Mutating a minibinder against a Pseudomonas LTXXQ domain protein

The target is an LTXXQ domain protein from Pseudomonas.

Target sequence: MRKTITALLLAMTLPTLAMAAPGGDHRPGGPGPGPRMFHELDLSKEQQRQVHKLMGEQRKNDRELTQRYLDKLPEADKKALQSERKASRDKQQSAIRAVLTPEQQKTFDEQVAKMKERKADREAFEAWKAEHKKAG

Starting binder sequence: SDMLEDSVDAAIEEFEEIAKDPENVTDLVIDDFMGLAFEYMEIAFEEGDEELLEKLIKFLMFLYGYSN

Backbone model:
Amino acid sequence: MRKTITALLLAMTLPTLAMAAPGGDHRPGGPGPGPRMFHELDLSKEQQRQVHKLMGEQRKNDRELTQRYLDKLPEADKKALQSERKASRDKQQSAIRAVLTPEQQKTFDEQVAKMKERKADREAFEAWKAEHKKAG
Amino acid sequence: SDMLEDSVDAAIEEFEEIAKDPENVTDLVIDDFMGLAFEYMEIAFEEGDEELLEKLIKFLMFLYGYSN
Repeated sequence: MRKTITALLLAMTLPTLAMAAPGGDHRPGGPGPGPRMFHELDLSKEQQRQVHKLMGEQRKNDRELTQRYLDKLPEADKKALQSERKASRDKQQSAIRAVLTPEQQKTFDEQVAKMKERKADREAFEAWKAEHKKAG
Repeated sequence: SDMLEDSVDAAIEEFEEIAKDPENVTDLVIDDFMGLAFEYMEIAFEEGDEELLEKLIKFLMFLYGYSN
């Protein structure tokens, strides 16, 4: 397990591969200050806590703003965007997997599958709850 | 560093709080946290913090599971 993670570290820590990552609209050095700038400032623990809260609030605000405008897109454009994001993430996942040994690939596949299964189970349960929810 | 790890832990906790309701885990959320994870991995690599890099890789695997 740890040797598998260590090998993945070598693949993921190359600046070129990290810069090519599909991370959607988010990227290193985007608008405004980010983790690198704050890391270099040697913040106190209290400052760090406040910055994390503020950064999280800004990320939430940005997502909500973006979603409002995405909701205005024609359905064909929404589906195209969704498909292109998925394709980009699938490509990145495959590229990462390809630098792993067979043993590491097995562990990687098991972890990804486990998270997909947990997501699916949770969605099914929440859908059931929404249809049969009692006043709470 | 311990401060870097605290930052990573806070980000993971933020995602986990959102993920309590699967409907909240949109593509925008996944993209944000993947990008954030990559930024922290770059810093952890420069610091030589192998243990933190392992934590971040596990977080990325977690995010990939949600995106598929």

All structures and binding outcomes described here are computed predictions rather than measurements.

The first mutant, L53Q in binder helix 3, is computed to be neutral, so the starting design remains the current lead. The leucine rests against target L9, whereas the glutamine only grazes target T6. That hydrophobic contact appears dispensable.

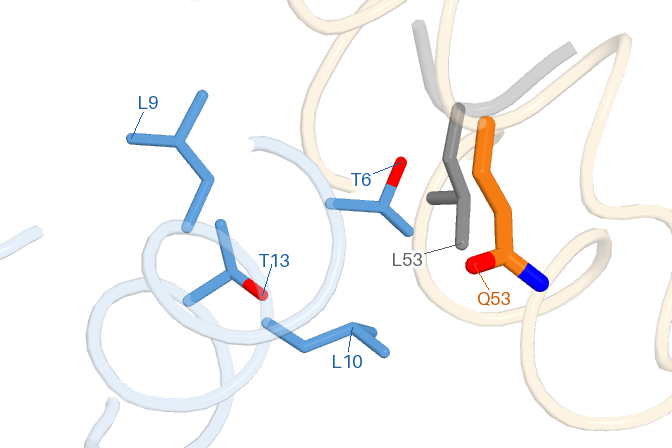
L53Q near target T6 and L9, with the old side chain in gray, the new one in orange and target residues in blue. Dashes in these pictures mark polar contacts in a single prediction; the text follows the consensus of the predictions, so the two can differ.

With I30D, in helix 2, the modelled interface deteriorates sharply. The isoleucine lies against target R89, and although an aspartate might seem a natural partner for arginine, the mutant cannot be placed on the target with confidence. The position may need nonpolar bulk more than a complementary charge.

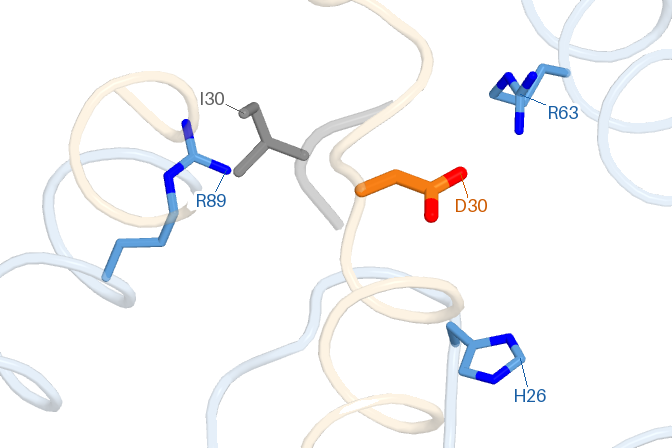
I30D laid onto the earlier design's pose, beside target H26, R63 and R89.

E54D, in helix 3, leaves predicted binding about the same and is not kept. The glutamate touches target I5, while the shorter aspartate finds no stable partner. Nearby contacts rearrange, with binder M41 replacing L53 against target L9.

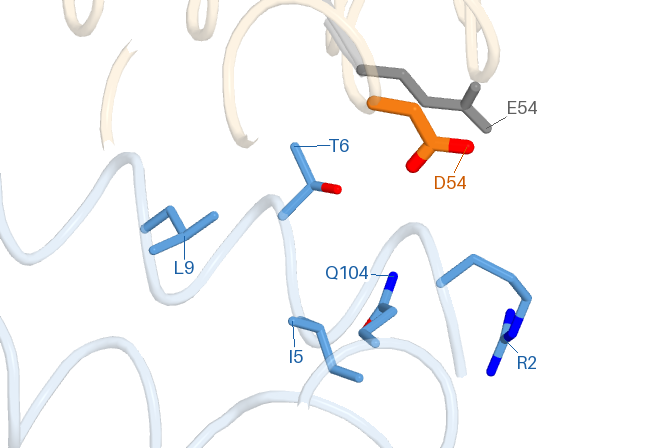
E54D with target R2, I5, T6 and L9.

L28T+I30Q+D31N, all in helix 2, is computed to be unfavorable. Binder L28 lies across target R63, T66 and Q67; threonine keeps only R63 of these and hydrogen-bonds to R85. Binder Q30 adds a hydrogen bond to target R89, but N31 gives up the aspartate's salt bridges to R85 and R89. The new hydrogen bonds seem not to repay the lost charge and packing, though no single mutation can be blamed.

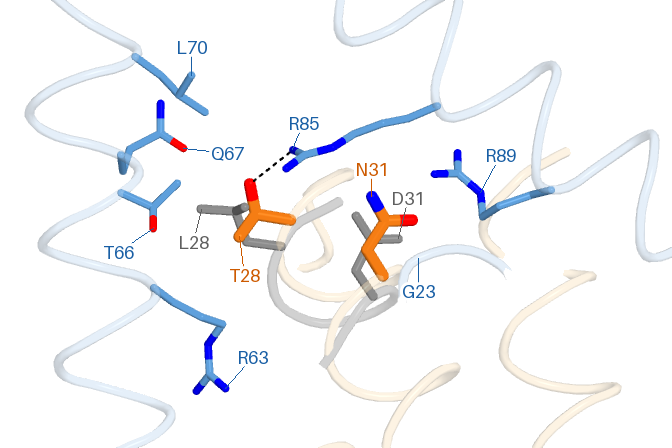
L28T and D31N among target R63, T66, Q67, R85 and R89.

For E14W+A19G+L28N, spanning helices 1 and 2, the computed effect is strongly unfavorable. In the current lead, E14 pairs with target R59, A19 brushes target R122, and L28 covers the patch around target T66. The mutant has no reliable binding geometry. Loss of the salt bridge, loss of leucine packing and a helix loosened by glycine are all plausible contributors.

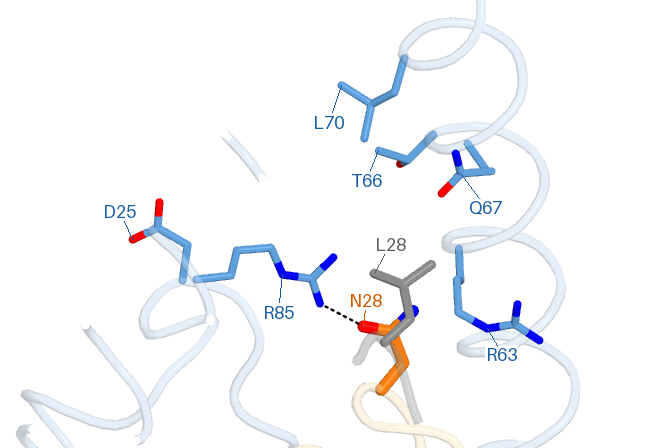
L28N with target R63, T66, Q67 and L70.

I43M, in helix 2, makes no appreciable difference to the prediction and is set aside. Methionine contacts target P35, R36 and H39 just as isoleucine does, suggesting that either hydrophobic shape suits this surface.

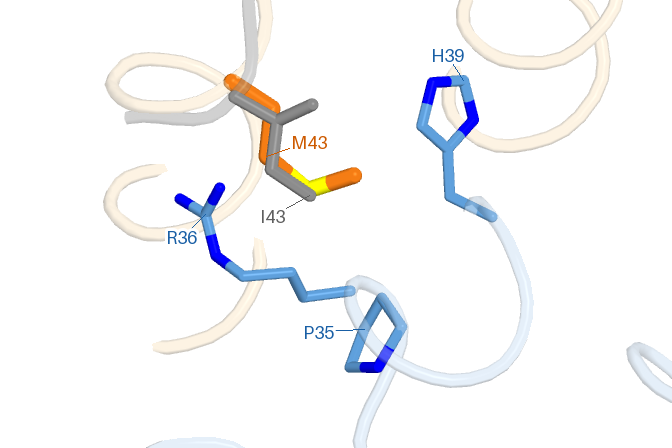
I43M beside target P35, R36 and H39.

The charge reversal E54K is computed to be neutral, and the current lead stands. Like aspartate before it, lysine loses target I5 without settling on another partner. Neither that contact nor the charge here seems to matter much.

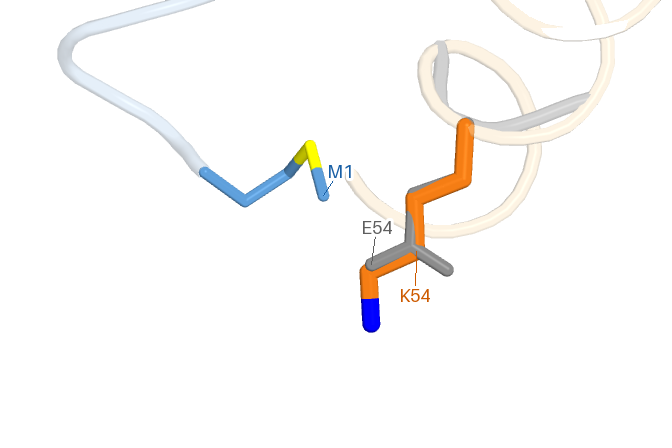
E54K near target M1, with the old binder laid onto the new pose.

With Y64S, late in helix 3, the modelled interface holds level, and the mutation is not kept. Tyrosine lies against target Q92, Q93 and I96 and hydrogen-bonds to Q92; serine makes only a hydrogen bond to Q93. The binder also shifts on the target. The contacts do not explain why losing the ring costs so little.

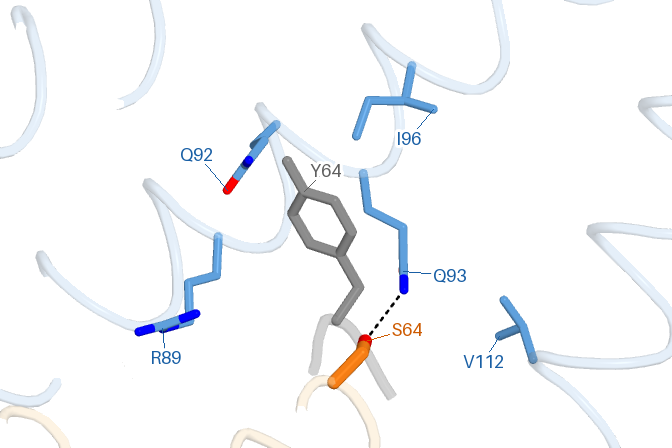
Y64S with target Q92, Q93 and I96.

E42Q+E47D, in helix 2, brings no clear computed change and is left behind. Binder residue 42 trades a salt bridge with target R36 for contact with target M12, while D47 preserves the hydrogen bond to target H39. Binder E46 also pairs with R36, which may cushion the loss.

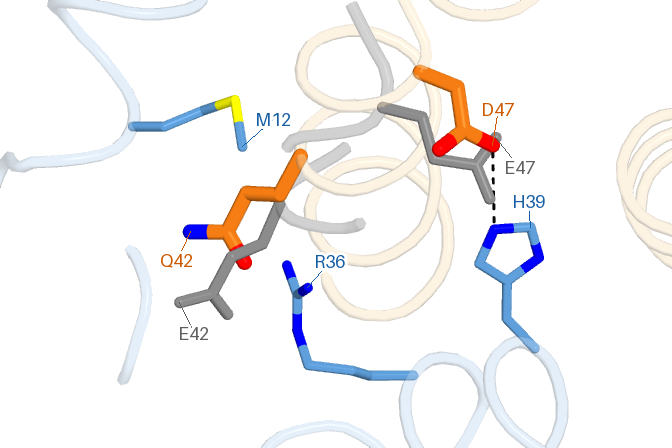
E42Q+E47D with target M12, R36 and H39.

M61P, in helix 3, is computed to be favorable and becomes the current lead. Methionine touches target F108 and Q111; proline keeps both and adds V112. Elsewhere, binder D32 and L36 reach target R59 and binder Y64 reaches target R89, while binder M34, F38 and M41 lose contacts. Proline usually disrupts a helix, but near the chain's end its compact ring, or a local bend, may let the binder seat better.

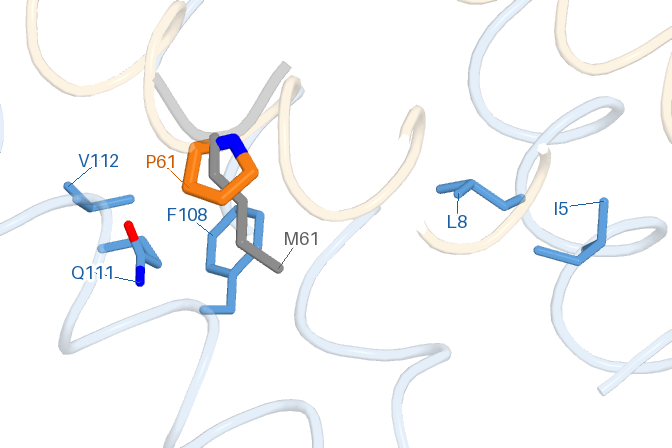
M61P beside target F108, Q111 and V112.

When A10L+F62T is added, the modelled interface improves, and both mutations are carried forward. In helix 1, leucine keeps alanine's contact with target H52 and gains a backbone hydrogen bond to it. In helix 3, threonine retains phenylalanine's contact with target M115 but releases Q111. Binder E14 now also touches H52, and binder E16 pairs with target R118. Fuller packing around the histidine could explain the gain, but the mutations are not tested separately.

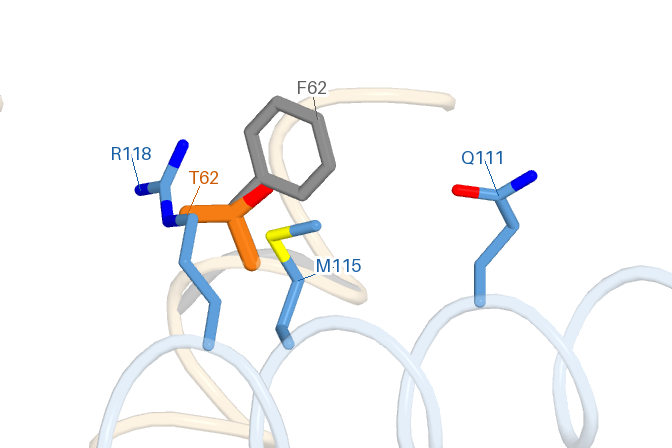
F62T with target Q111, M115 and R118.

M3K+P61F is computed to be unfavorable. Near the start of helix 1, methionine lies against target D42 and L43; lysine hydrogen-bonds to their backbone and forms a salt bridge with D42. Binder F61 reaches target L100 but loses V112, and the bridge from binder E16 to target R118 disappears. Removal of the proline is the likelier cause, given its earlier benefit alone.

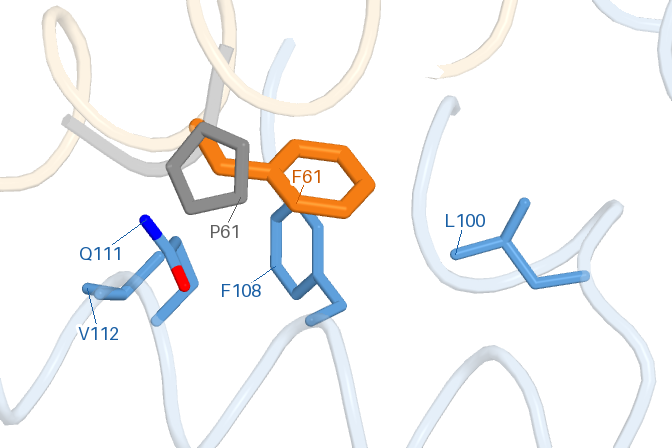
P61F among target L100, F108, Q111 and V112.

Predicted binding stays much the same with P22E+F45K, so neither mutation is kept. In the loop after helix 1, proline's contacts with target K119, R122 and E123 narrow to R122, now with a salt bridge. In helix 2, lysine loses phenylalanine's contact with target L9. Binder D27 gains interactions with target R85 and R89, so gains and losses may cancel.

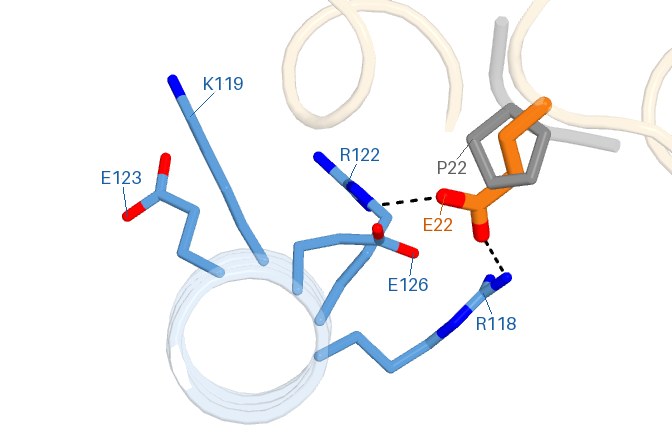
P22E beside target K119, R122 and E123.

L60M, in helix 3, is computed to be neutral and is not adopted. Leucine scarcely reaches target L8, while methionine settles against target I96. Binder D6 meanwhile loses its salt bridge to target K45, perhaps offsetting the added hydrophobic contact.

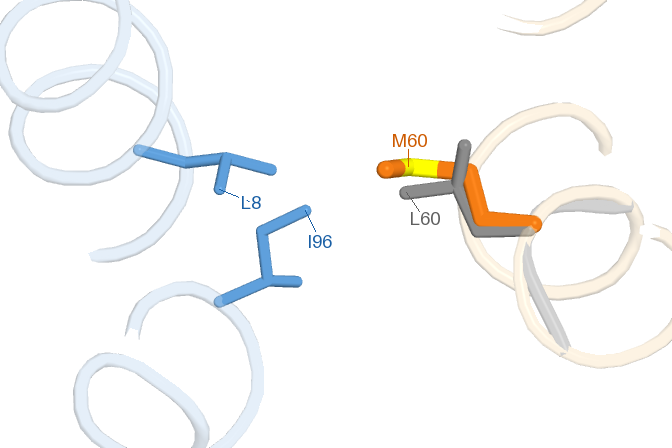
L60M with target L8 and I96.

With M3K+M34V, the modelled interface neither improves nor deteriorates, and the current lead stays. Binder K3 again engages the charge of target D42 and the backbone of D42 and L43. In helix 2, valine gives up methionine's contact with target P22 and only skims target Q92. The lysine's polar contacts evidently do not guarantee a gain.

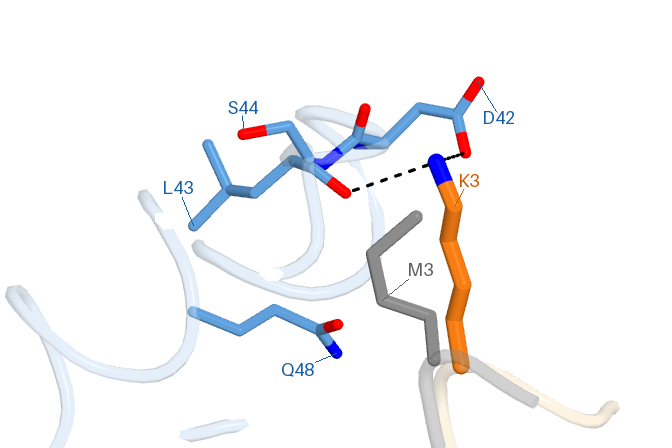
M3K with target D42, L43, S44 and Q48.

D6E+I57V has little computed effect and is dropped. In helix 1, the longer acid moves its salt bridge from target K45 to R49. In helix 3, valine touches target I5 as isoleucine does. Each position keeps its kind of interaction, which probably accounts for the result.

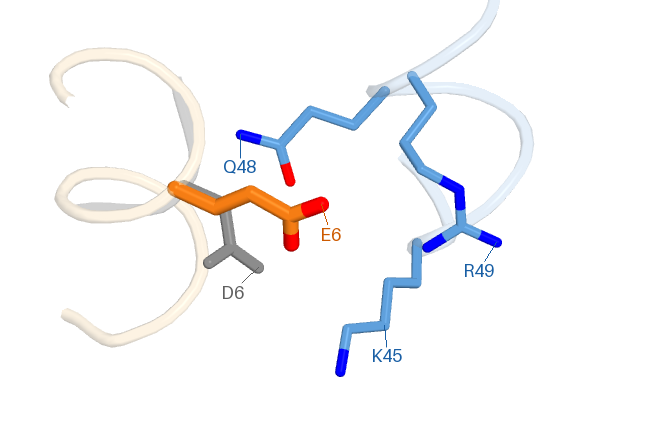
D6E beside target K45, Q48 and R49.

D6H+E16D, both in helix 1, is computed to be on a par with the current lead and does not replace it. Histidine exchanges the salt bridge to target K45 for contact with K45 and Q48, and the shorter D16 no longer holds target R118. Neither bridge appears essential, although new contacts, including a hydrogen bond from binder T62 to target Q111, may compensate.

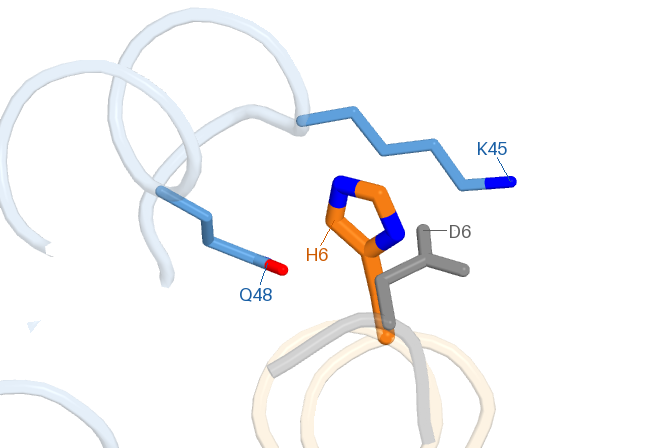
D6H with target K45 and Q48.

With M3K+D6N+E39D, the modelled interface improves, making this mutant the current lead. Binder K3 adds its salt bridge and hydrogen bonds at target D42 and L43 while keeping the backbone hydrogen bond to Q48. Binder N6 loses the bridge to target K45 but stays against it and hydrogen-bonds to Q48. In helix 2, D39 touches target P35 as the glutamate does. The polar network at the start of helix 1 may be responsible, but earlier M3K mutants bring no gain, so credit goes to the combination.

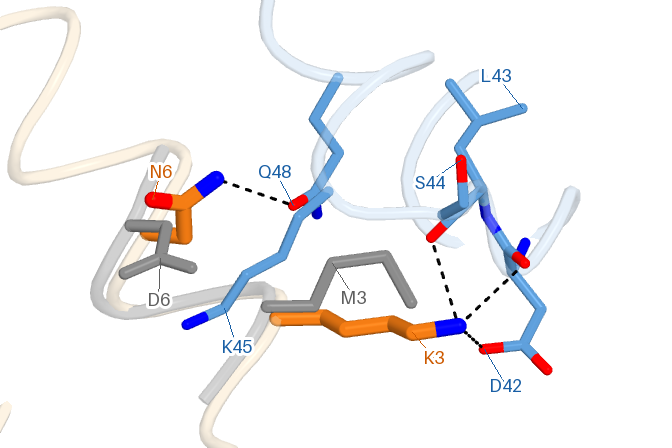
M3K and D6N among target D42, L43, K45 and Q48.

D31W+D32I, in helix 2, is computed to be highly unfavorable. Tryptophan abandons the salt bridges to target R85 and R89 and lies against target P28. Isoleucine still touches target R59 and R63 but cannot form the aspartate's bridge to R63. Although binder D27 picks up a bridge to R89, this arginine-rich surface seems poorly served by hydrophobic replacements for its acidic partners.

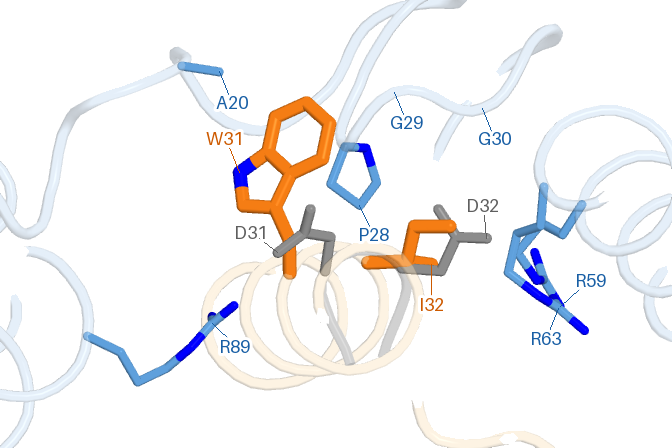
D31W+D32I with target P28, R59, R63 and R89.

The best design overall carries M3K+D6N+A10L+E39D+M61P+F62T. It is predicted to bind far better than the starting design, with a confidently modelled interface.

Final binder sequence: SDKLENSVDLAIEEFEEIAKDPENVTDLVIDDFMGLAFDYMEIAFEEGDEELLEKLIKFLPTLYGYSN

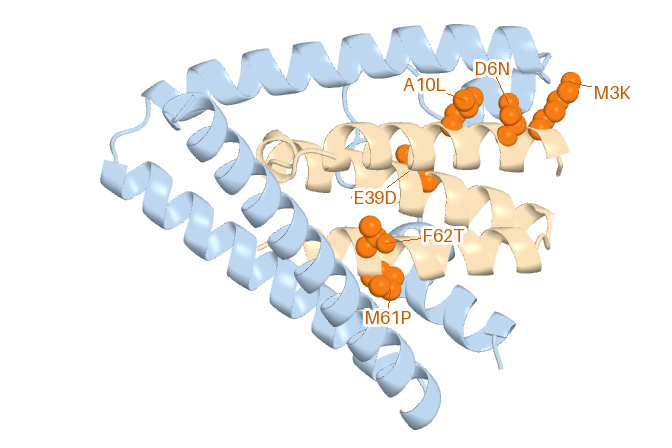
The whole final complex, with the target pale blue, the binder pale orange and side chains that differ from the start as orange spheres.

The predictions favor, above all, preserving the mixture of acidic and aliphatic side chains at the start of binder helix 2. Aspartates at 31 and 32 pair with target R85, R89 and R63, while leucine at 28 and isoleucine at 30 supply packing beside them. Every mutant that disturbs this group fares worse, although only position 30 is tested alone.

In helix 3, the predictions favor proline at 61 against target F108, Q111 and V112, the one gain traced to a single mutation. Leucine at 10 on target H52 is favored together with threonine at 62 on target M115. So are lysine at 3 and asparagine at 6, facing target D42 and Q48, in company with aspartate at 39. Binder positions 43, 53, 54, 60 and 64 tolerate the replacements tried without benefiting. The changes to avoid are an acid at 30, a bulky aromatic in place of the proline at 61, and combinations that make 28 small and polar or strip the charge from 31 and 32.